Interface mutations in an antibody Fv directed at a hydrogenase maturation factor

The target was a hydrogenase maturation factor, with the sequence: MEKMYSYKGFEVTVKLLDVRAVSSEFTYGPPVGYVAEARICTAEPRRPIGVPIRLVAEGNRVFGTIDDALAAGFGAAQHAIDDRAAP

The starting Fv, its heavy chain (HC) and light chain (LC) each numbered sequentially, was: VH: QVQLVQSGAEVKKPGASVKVSCKASGYNFISSAINWVRQATGQGLEWMGWIIIKLRMAGYAQKFQGRVTMTRNTSISTAYMELSSLRSEDTAVYYCARLEGRGLDGYFAYWGQGTTVTVSS VL: QSVLTQPPSVSAAPGQKVTISCSGSSSNIGRFDVSWYQQLPGTAPKLLIYDDNKRPSGIPDRFSGSKSGTSATLGITGLQTGDEADYYCGTSDSRSVNFEVFGGGTKLTVL

All structures and changes in binding reported here were predicted by computation rather than measured.

The first design, HC A58V + LC N98S, was predicted to bind far worse than the starting Fv, which served as the reference. HC Ala58 and LC Asn98 had formed backbone-to-backbone hydrogen bonds with target Val56 and Pro52, respectively, and Asn98 had also packed against and hydrogen-bonded to target Arg54. The variant could not be placed reliably, so disruption of these anchors was only an inference.

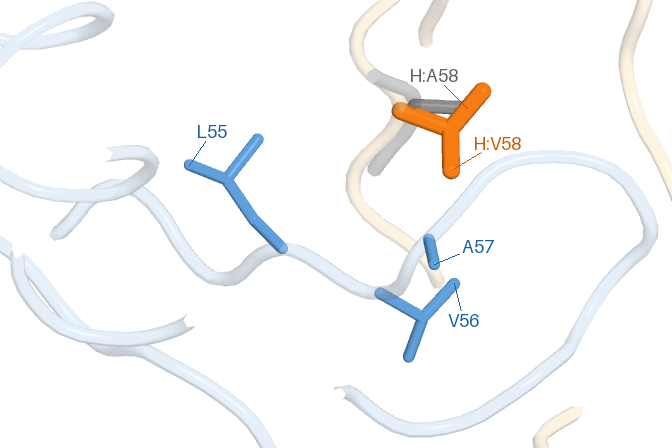
HC A58V near target Leu55, Val56 and Ala57, with the old side chain in gray, the new one in orange and target residues in blue. In every panel, a dashed line is a polar contact in that particular model; a bond that most other predictions lack is treated as absent in the text.

With HC W50K + LC S96M, predicted affinity decreased sharply. HC Trp50 had grazed target Ile53 and Leu55, and LC Ser96 had lain at the edge of target Val51 and Pro52. No dependable binding mode emerged, although a charged lysine would plausibly suit those aliphatic neighbours poorly.

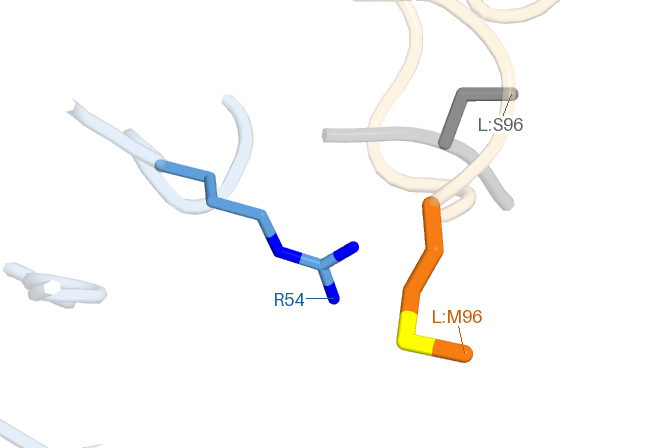
LC S96M beside target Arg54, with the variant laid onto the reference pose.

HC R102N + LC F99A was predicted to be damaging. HC Arg102 had rested against target Arg84 despite their like charges, while LC Phe99 had only brushed target Val51. Any relief of repulsion was apparently outweighed, but the modelled complex was too uncertain to show how.

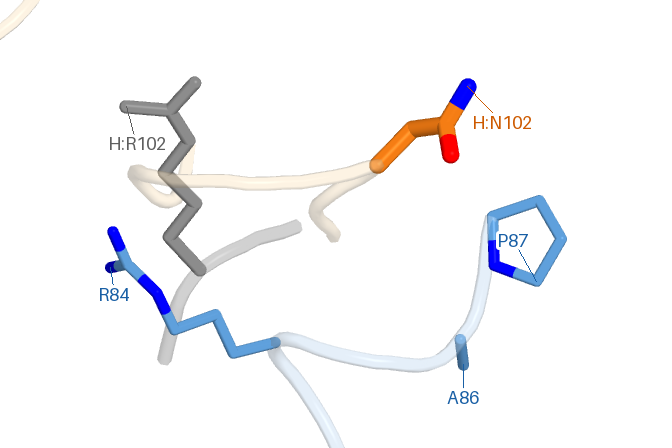
HC R102N near target Arg84, Ala86 and Pro87, superposed on the reference pose.

HC R56N+G59R was predicted to destabilize the complex severely. HC Arg56 had held target Glu58 through a salt bridge and a backbone hydrogen bond, and HC Gly59 had lain just against target Arg54 and Leu55. Loss of the charge pair and crowding at position 59 were both possible causes, with no trustworthy structure to separate them.

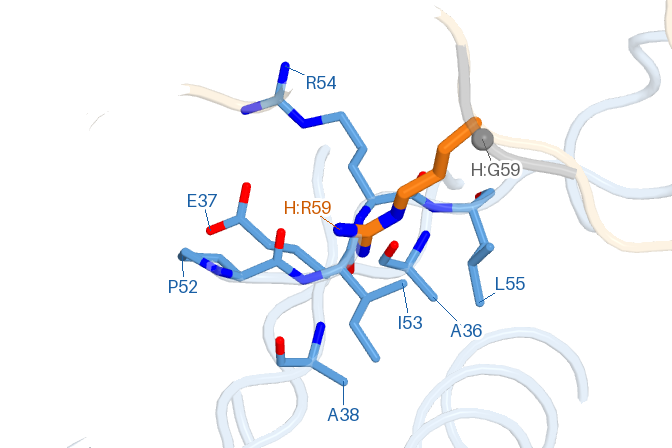
HC G59R on the reference pose, among target residues including Glu37, Ile53, Arg54 and Leu55.

Predicted affinity increased with HC M57V+R102G, which became the reference. HC Met57 had contacted target Leu55, Phe63, Ala72 and Ala76; the shorter valine kept Leu55 and Phe63, while HC Ile52 lost its contact with target Leu55. In CDR-H3, the arginine facing target Arg84 was gone, and the backbones of HC Gly101 and Gly102 hydrogen-bonded to target Asp83. Exchanging repulsion for hydrogen bonds was a reasonable explanation, but neither mutation was tested alone.

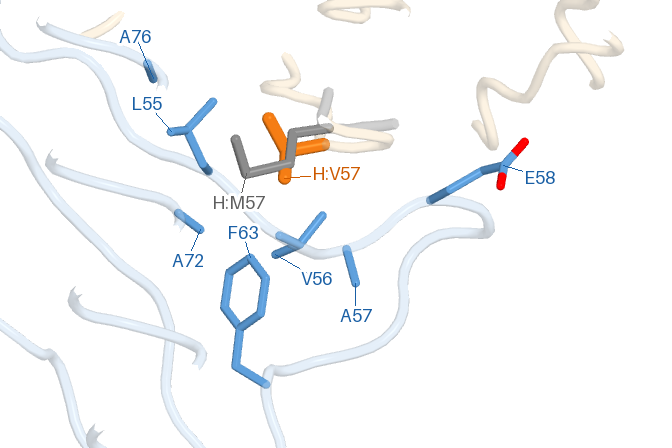
HC M57V with target Leu55, Phe63, Ala72 and Ala76.

HC G102N was predicted to bind far worse than this new reference. The asparagine leaned against target Arg84, and the backbone bonds from HC positions 101 and 102 to target Asp83 disappeared. Since even a neutral side chain was costly, glycine probably offered more than the absence of charge, perhaps a loop conformation that other residues adopt less readily.

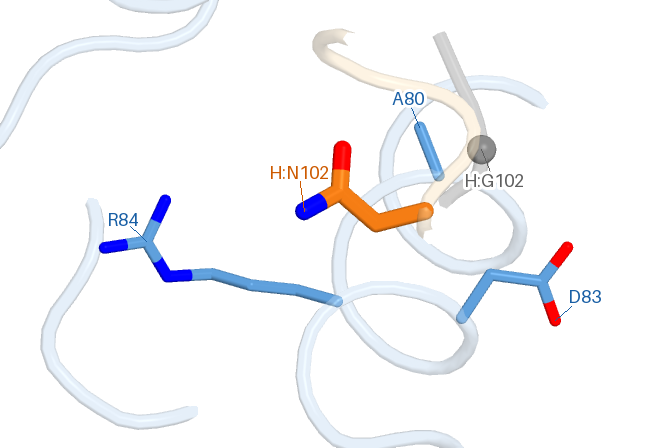
HC G102N near target Ala80, Asp83 and Arg84.

For HC W50E+G59K, the prediction was a large decrease in affinity. In the reference, HC Trp50 packed against target Ile53, and HC Gly59 lightly met target Arg54 and Leu55. The variant's orientation was unresolved, but, as with the earlier substitutions at these positions, charge had been introduced beside a largely hydrophobic stretch of strand.

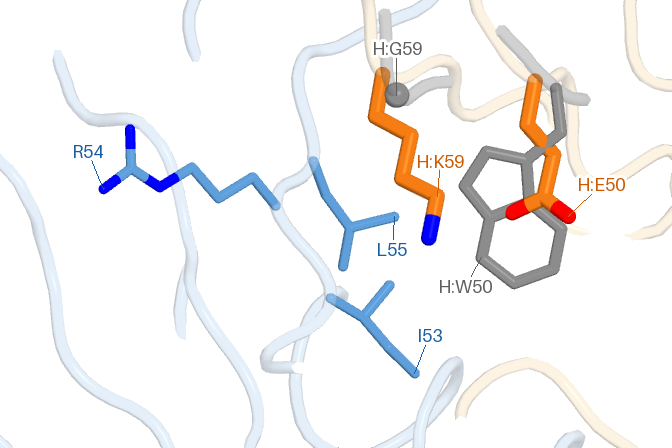
HC W50E+G59K with target Ile53, Arg54 and Leu55.

HC V57I + LC V97F was predicted to be strongly damaging. HC Ile57 added target Ala72 and Ala76 to the contacts of valine, and LC Phe97 reached target Pro52 as well as Arg54, while HC Leu55 lost target Ala76. These contacts did not explain so large a penalty, though they showed that wider packing need not improve predicted binding.

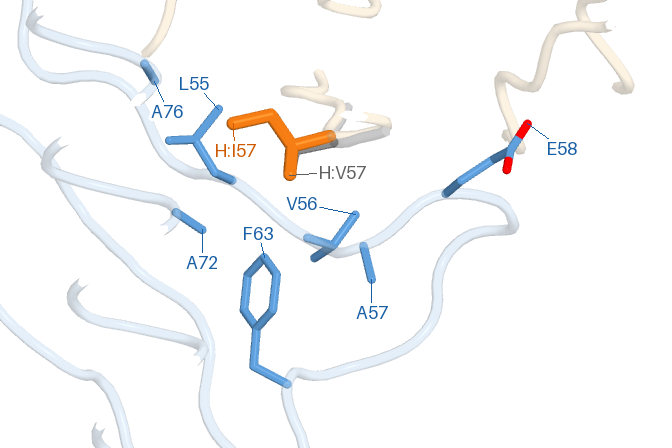
HC V57I with target Leu55, Phe63, Ala72 and Ala76.

HC A58V, now on its own, greatly decreased predicted affinity. The alanine had paired with the backbone of target Val56, whereas the valine variant gave no credible arrangement. Valine offers the same backbone groups, so its branched side chain may have obstructed the close approach that the pairing required.

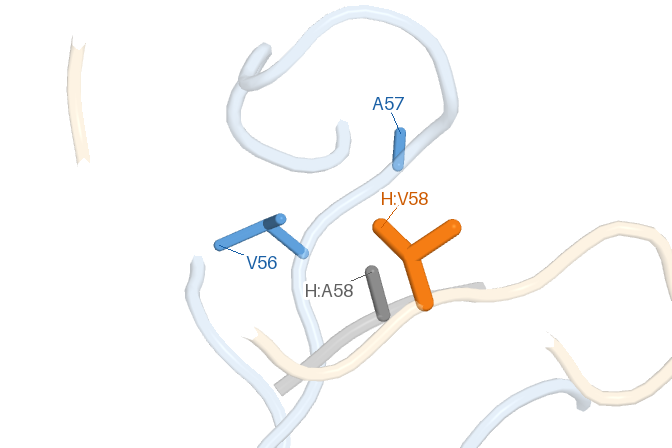
HC A58V beside target Val56 and Ala57.

The design carrying HC G59V + LC S96M was predicted to bind worse. HC Val59 packed against target Ile53 and Leu55, where glycine had hardly engaged the strand, and HC Trp50 gained target His79. LC Met96, like the serine, only skimmed target Val51. No lost contact accounted for the result.

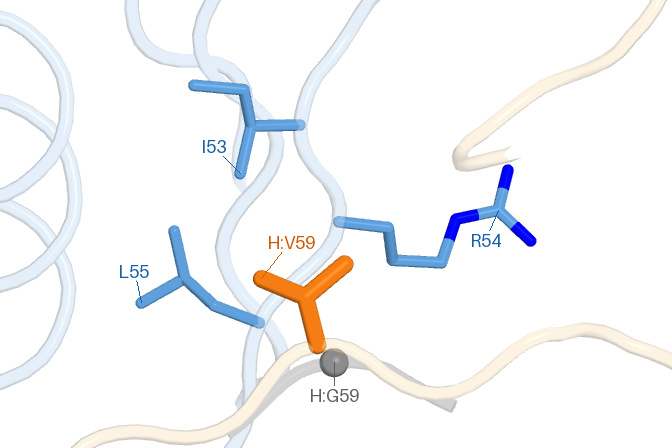
HC G59V with target Ile53, Arg54 and Leu55.

A large destabilization was predicted for HC L104Y + LC D93N. HC Leu104 had nestled among target Ile40, Ile49, Ala80 and Arg84, while LC Asp93 had made marginal contact with target Val51. Tyrosine may have been too large or polar for the leucine's site, although the variant's placement was too doubtful to confirm this.

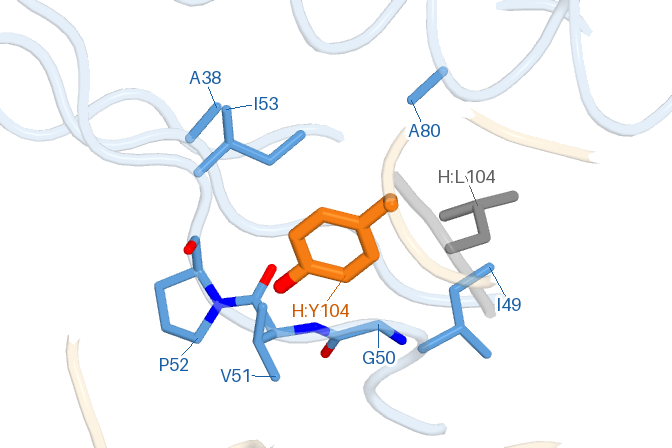
HC L104Y laid onto the reference pose, near target Ile49, Val51, Ile53 and Ala80.

Predicted affinity fell steeply with HC R56F. Phenylalanine preserved the backbone hydrogen bond to target Glu58 but could not form the salt bridge. That attraction appeared to be worth more than relief from the like charge of nearby target Arg61.

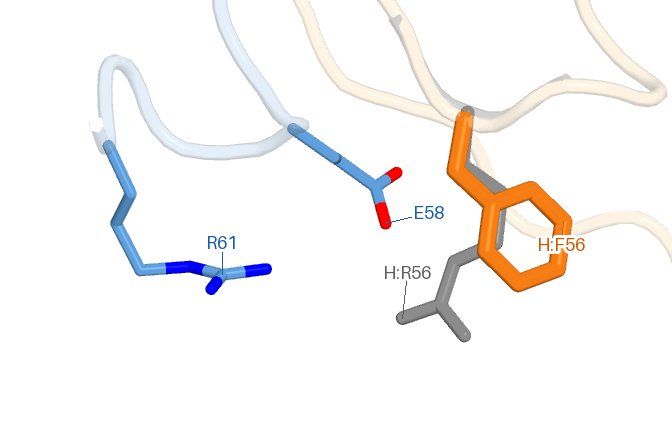
HC R56F with target Glu58 and Arg61.

HC G101T + LC D93Y was predicted to bind much worse. The backbone of HC Gly101 had bonded to target Asp83, and LC Asp93 had scarcely reached target Val51. Threonine might have restricted the glycine-rich loop, but no reliable complex was obtained, and the tyrosine could also have been responsible.

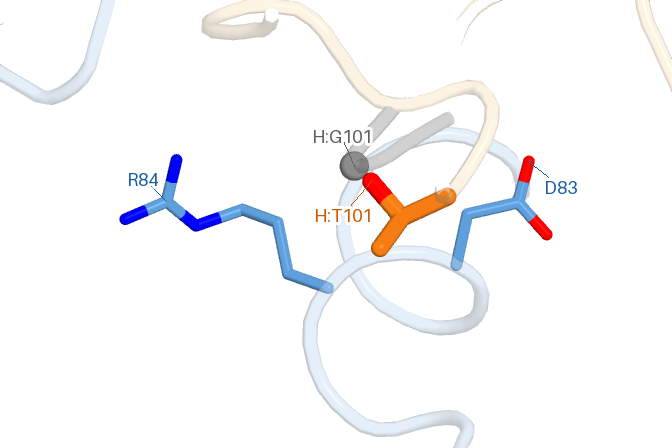
HC G101T near target Asp83 and Arg84.

HC R56Y was predicted to destabilize the complex. Tyrosine lay against target Glu58 without the salt bridge or backbone bond of arginine, and HC Thr71 and Arg72 also lost their hold on that glutamate. A new bond from the HC Val68 backbone to target Asn60 evidently did not compensate. Both aromatic replacements thus suggested a preference for positive charge here.

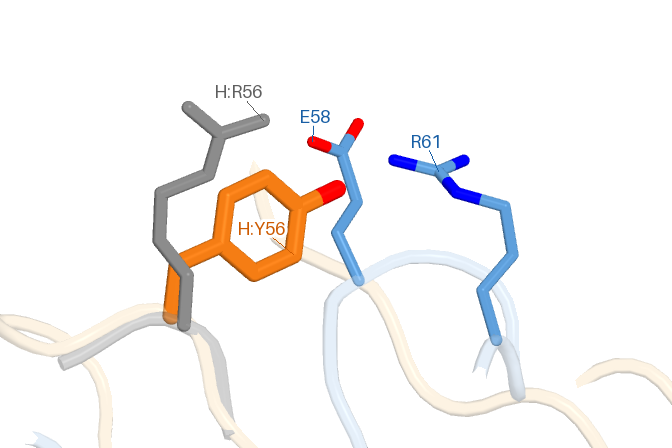
HC R56Y with target Glu58 and Arg61.

HC D105W was predicted to be advantageous and was carried into the reference. Aspartate had made no persistent target contact in the preceding reference, whereas tryptophan covered target Ile40, Ile49, Gly50, Val51, Ile53 and Ala80. HC Leu104 exchanged target Ile40 for Ile53 and His79, the backbone bond of HC Gly102 moved from target Asp83 to His79, and HC Leu55 lost target Ala76. The gain belonged to this single mutation and most likely reflected burial of hydrophobic surface.

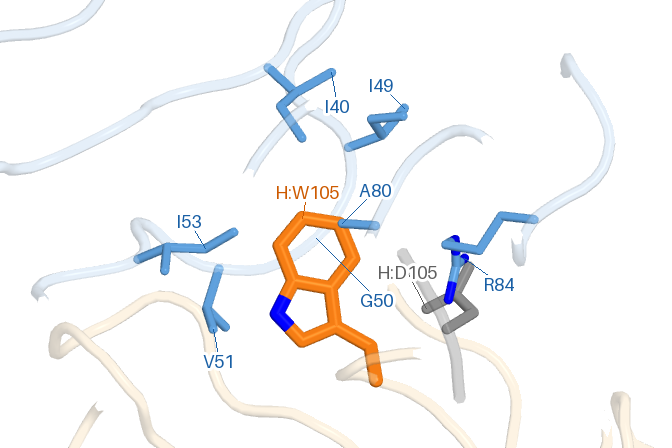
HC D105W among target Ile40, Ile49, Val51, Ile53 and Ala80, with the previous binder laid onto the new pose.

With HC L99T+G103I, predicted binding became far worse. HC Ile103 packed against target His79 and made a backbone bond to target Asp83, both of which glycine had only grazed, and HC Leu104 gained target Ala80. However, HC Gly102 and Leu104 lost target His79, and HC Trp105 lost target Ile53. The isoleucine may have displaced its neighbours; HC position 99 had no stable target contact in either form, but could have influenced the loop's shape.

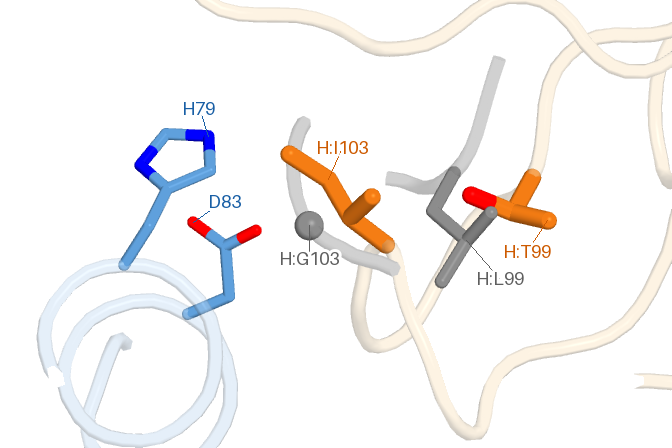
HC L99T+G103I with target His79 and Asp83.

HC W105F + LC S92L was predicted to stabilize the complex and supplied the next reference. Phenylalanine gave up target Ile40 and Ile49 but retained Gly50, Val51, Ile53 and Ala80. LC Leu92 packed against target Gly50 and Val51, where serine had merely brushed Val51, and HC Leu104 gained target Ala80. A smaller ring and an added leucine may have fitted this nonpolar patch better, though their contributions were not separated.

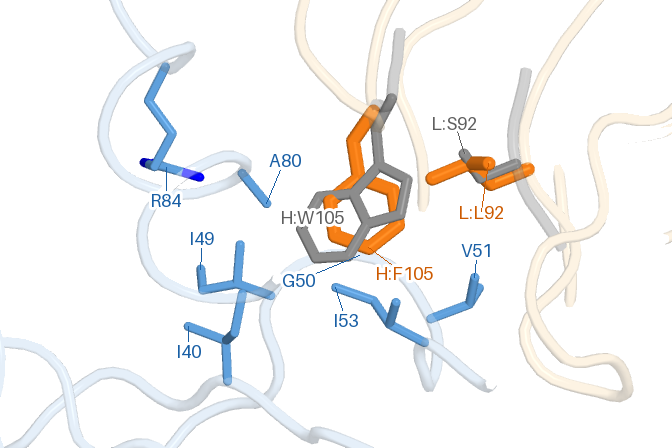
HC W105F + LC S92L with target Ile40, Ile49, Gly50, Val51, Ile53 and Ala80.

Predicted affinity decreased with HC G103F+L104I. HC Phe103 contacted target Ile53, His79 and Ala80, the residues that HC Leu104 had covered, while HC Ile104 traded target His79 for Ile40. HC Leu55 regained target Ala76, but HC Gly102 lost its bond to target His79 and HC Phe105 lost target Gly50. Both designs with a large residue in place of HC Gly103 lacked that bond, suggesting that bulk there disturbed the loop.

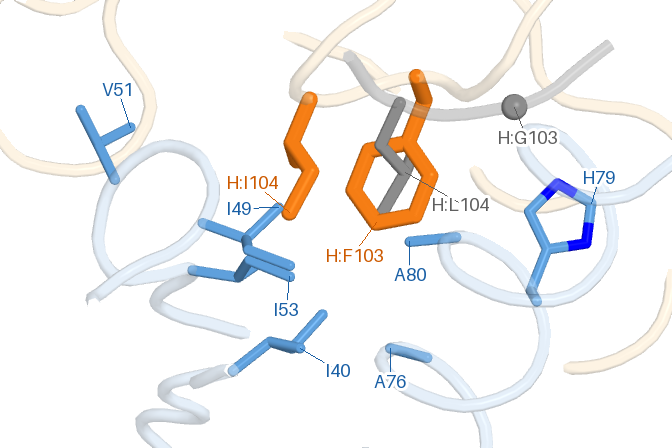
HC G103F+L104I with target Ile40, Ile53, His79 and Ala80.

The best design overall, HC M57V+R102G+D105F + LC S92L, had a confidently modelled interface and was predicted to bind far better than the starting Fv. Its sequence was: VH: QVQLVQSGAEVKKPGASVKVSCKASGYNFISSAINWVRQATGQGLEWMGWIIIKLRVAGYAQKFQGRVTMTRNTSISTAYMELSSLRSEDTAVYYCARLEGGGLFGYFAYWGQGTTVTVSS VL: QSVLTQPPSVSAAPGQKVTISCSGSSSNIGRFDVSWYQQLPGTAPKLLIYDDNKRPSGIPDRFSGSKSGTSATLGITGLQTGDEADYYCGTLDSRSVNFEVFGGGTKLTVL

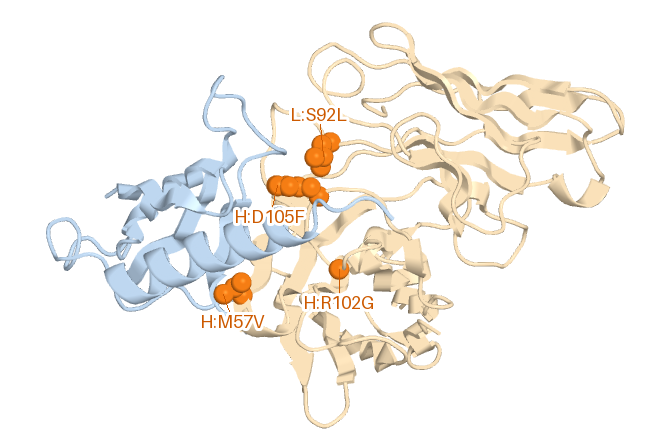
The whole final complex, with the target in pale blue, the binder in pale orange and side chains that differ from the start as orange spheres.

Taken together, the predictions favored a binder that paired with the target's backbone and covered the adjoining hydrophobic surface. The pairing came from HC Arg56 with target Glu58, HC Ala58 with target Val56, and LC Asn98 with target Pro52. Single mutations supported a salt-bridging arginine at HC 56 and a small side chain at HC 58. For the patch formed by target Gly50, Val51, Ile53 and Ala80, the predictions favored an aromatic residue at HC 105, accompanied in the best design by leucines at HC 104 and LC 92. HC Trp50 and Val57 extended the nonpolar cover to target Leu55 and Phe63. Against the target helix, glycines at HC 101 to 103 were preferred, probably because they let the backbone reach target His79 and Asp83; the direct evidence concerned position 102.

The predictions disfavored aromatic replacements for HC Arg56, valine at HC 58 and asparagine at HC 102. On the weaker evidence of paired mutations, they also argued against charge at HC 50, larger residues at HC 59, 101 or 103, and replacement of HC Leu104. Added hydrophobic bulk was favored around target Gly50 and Val51, whereas elsewhere extra contacts repeatedly came with lower predicted affinity.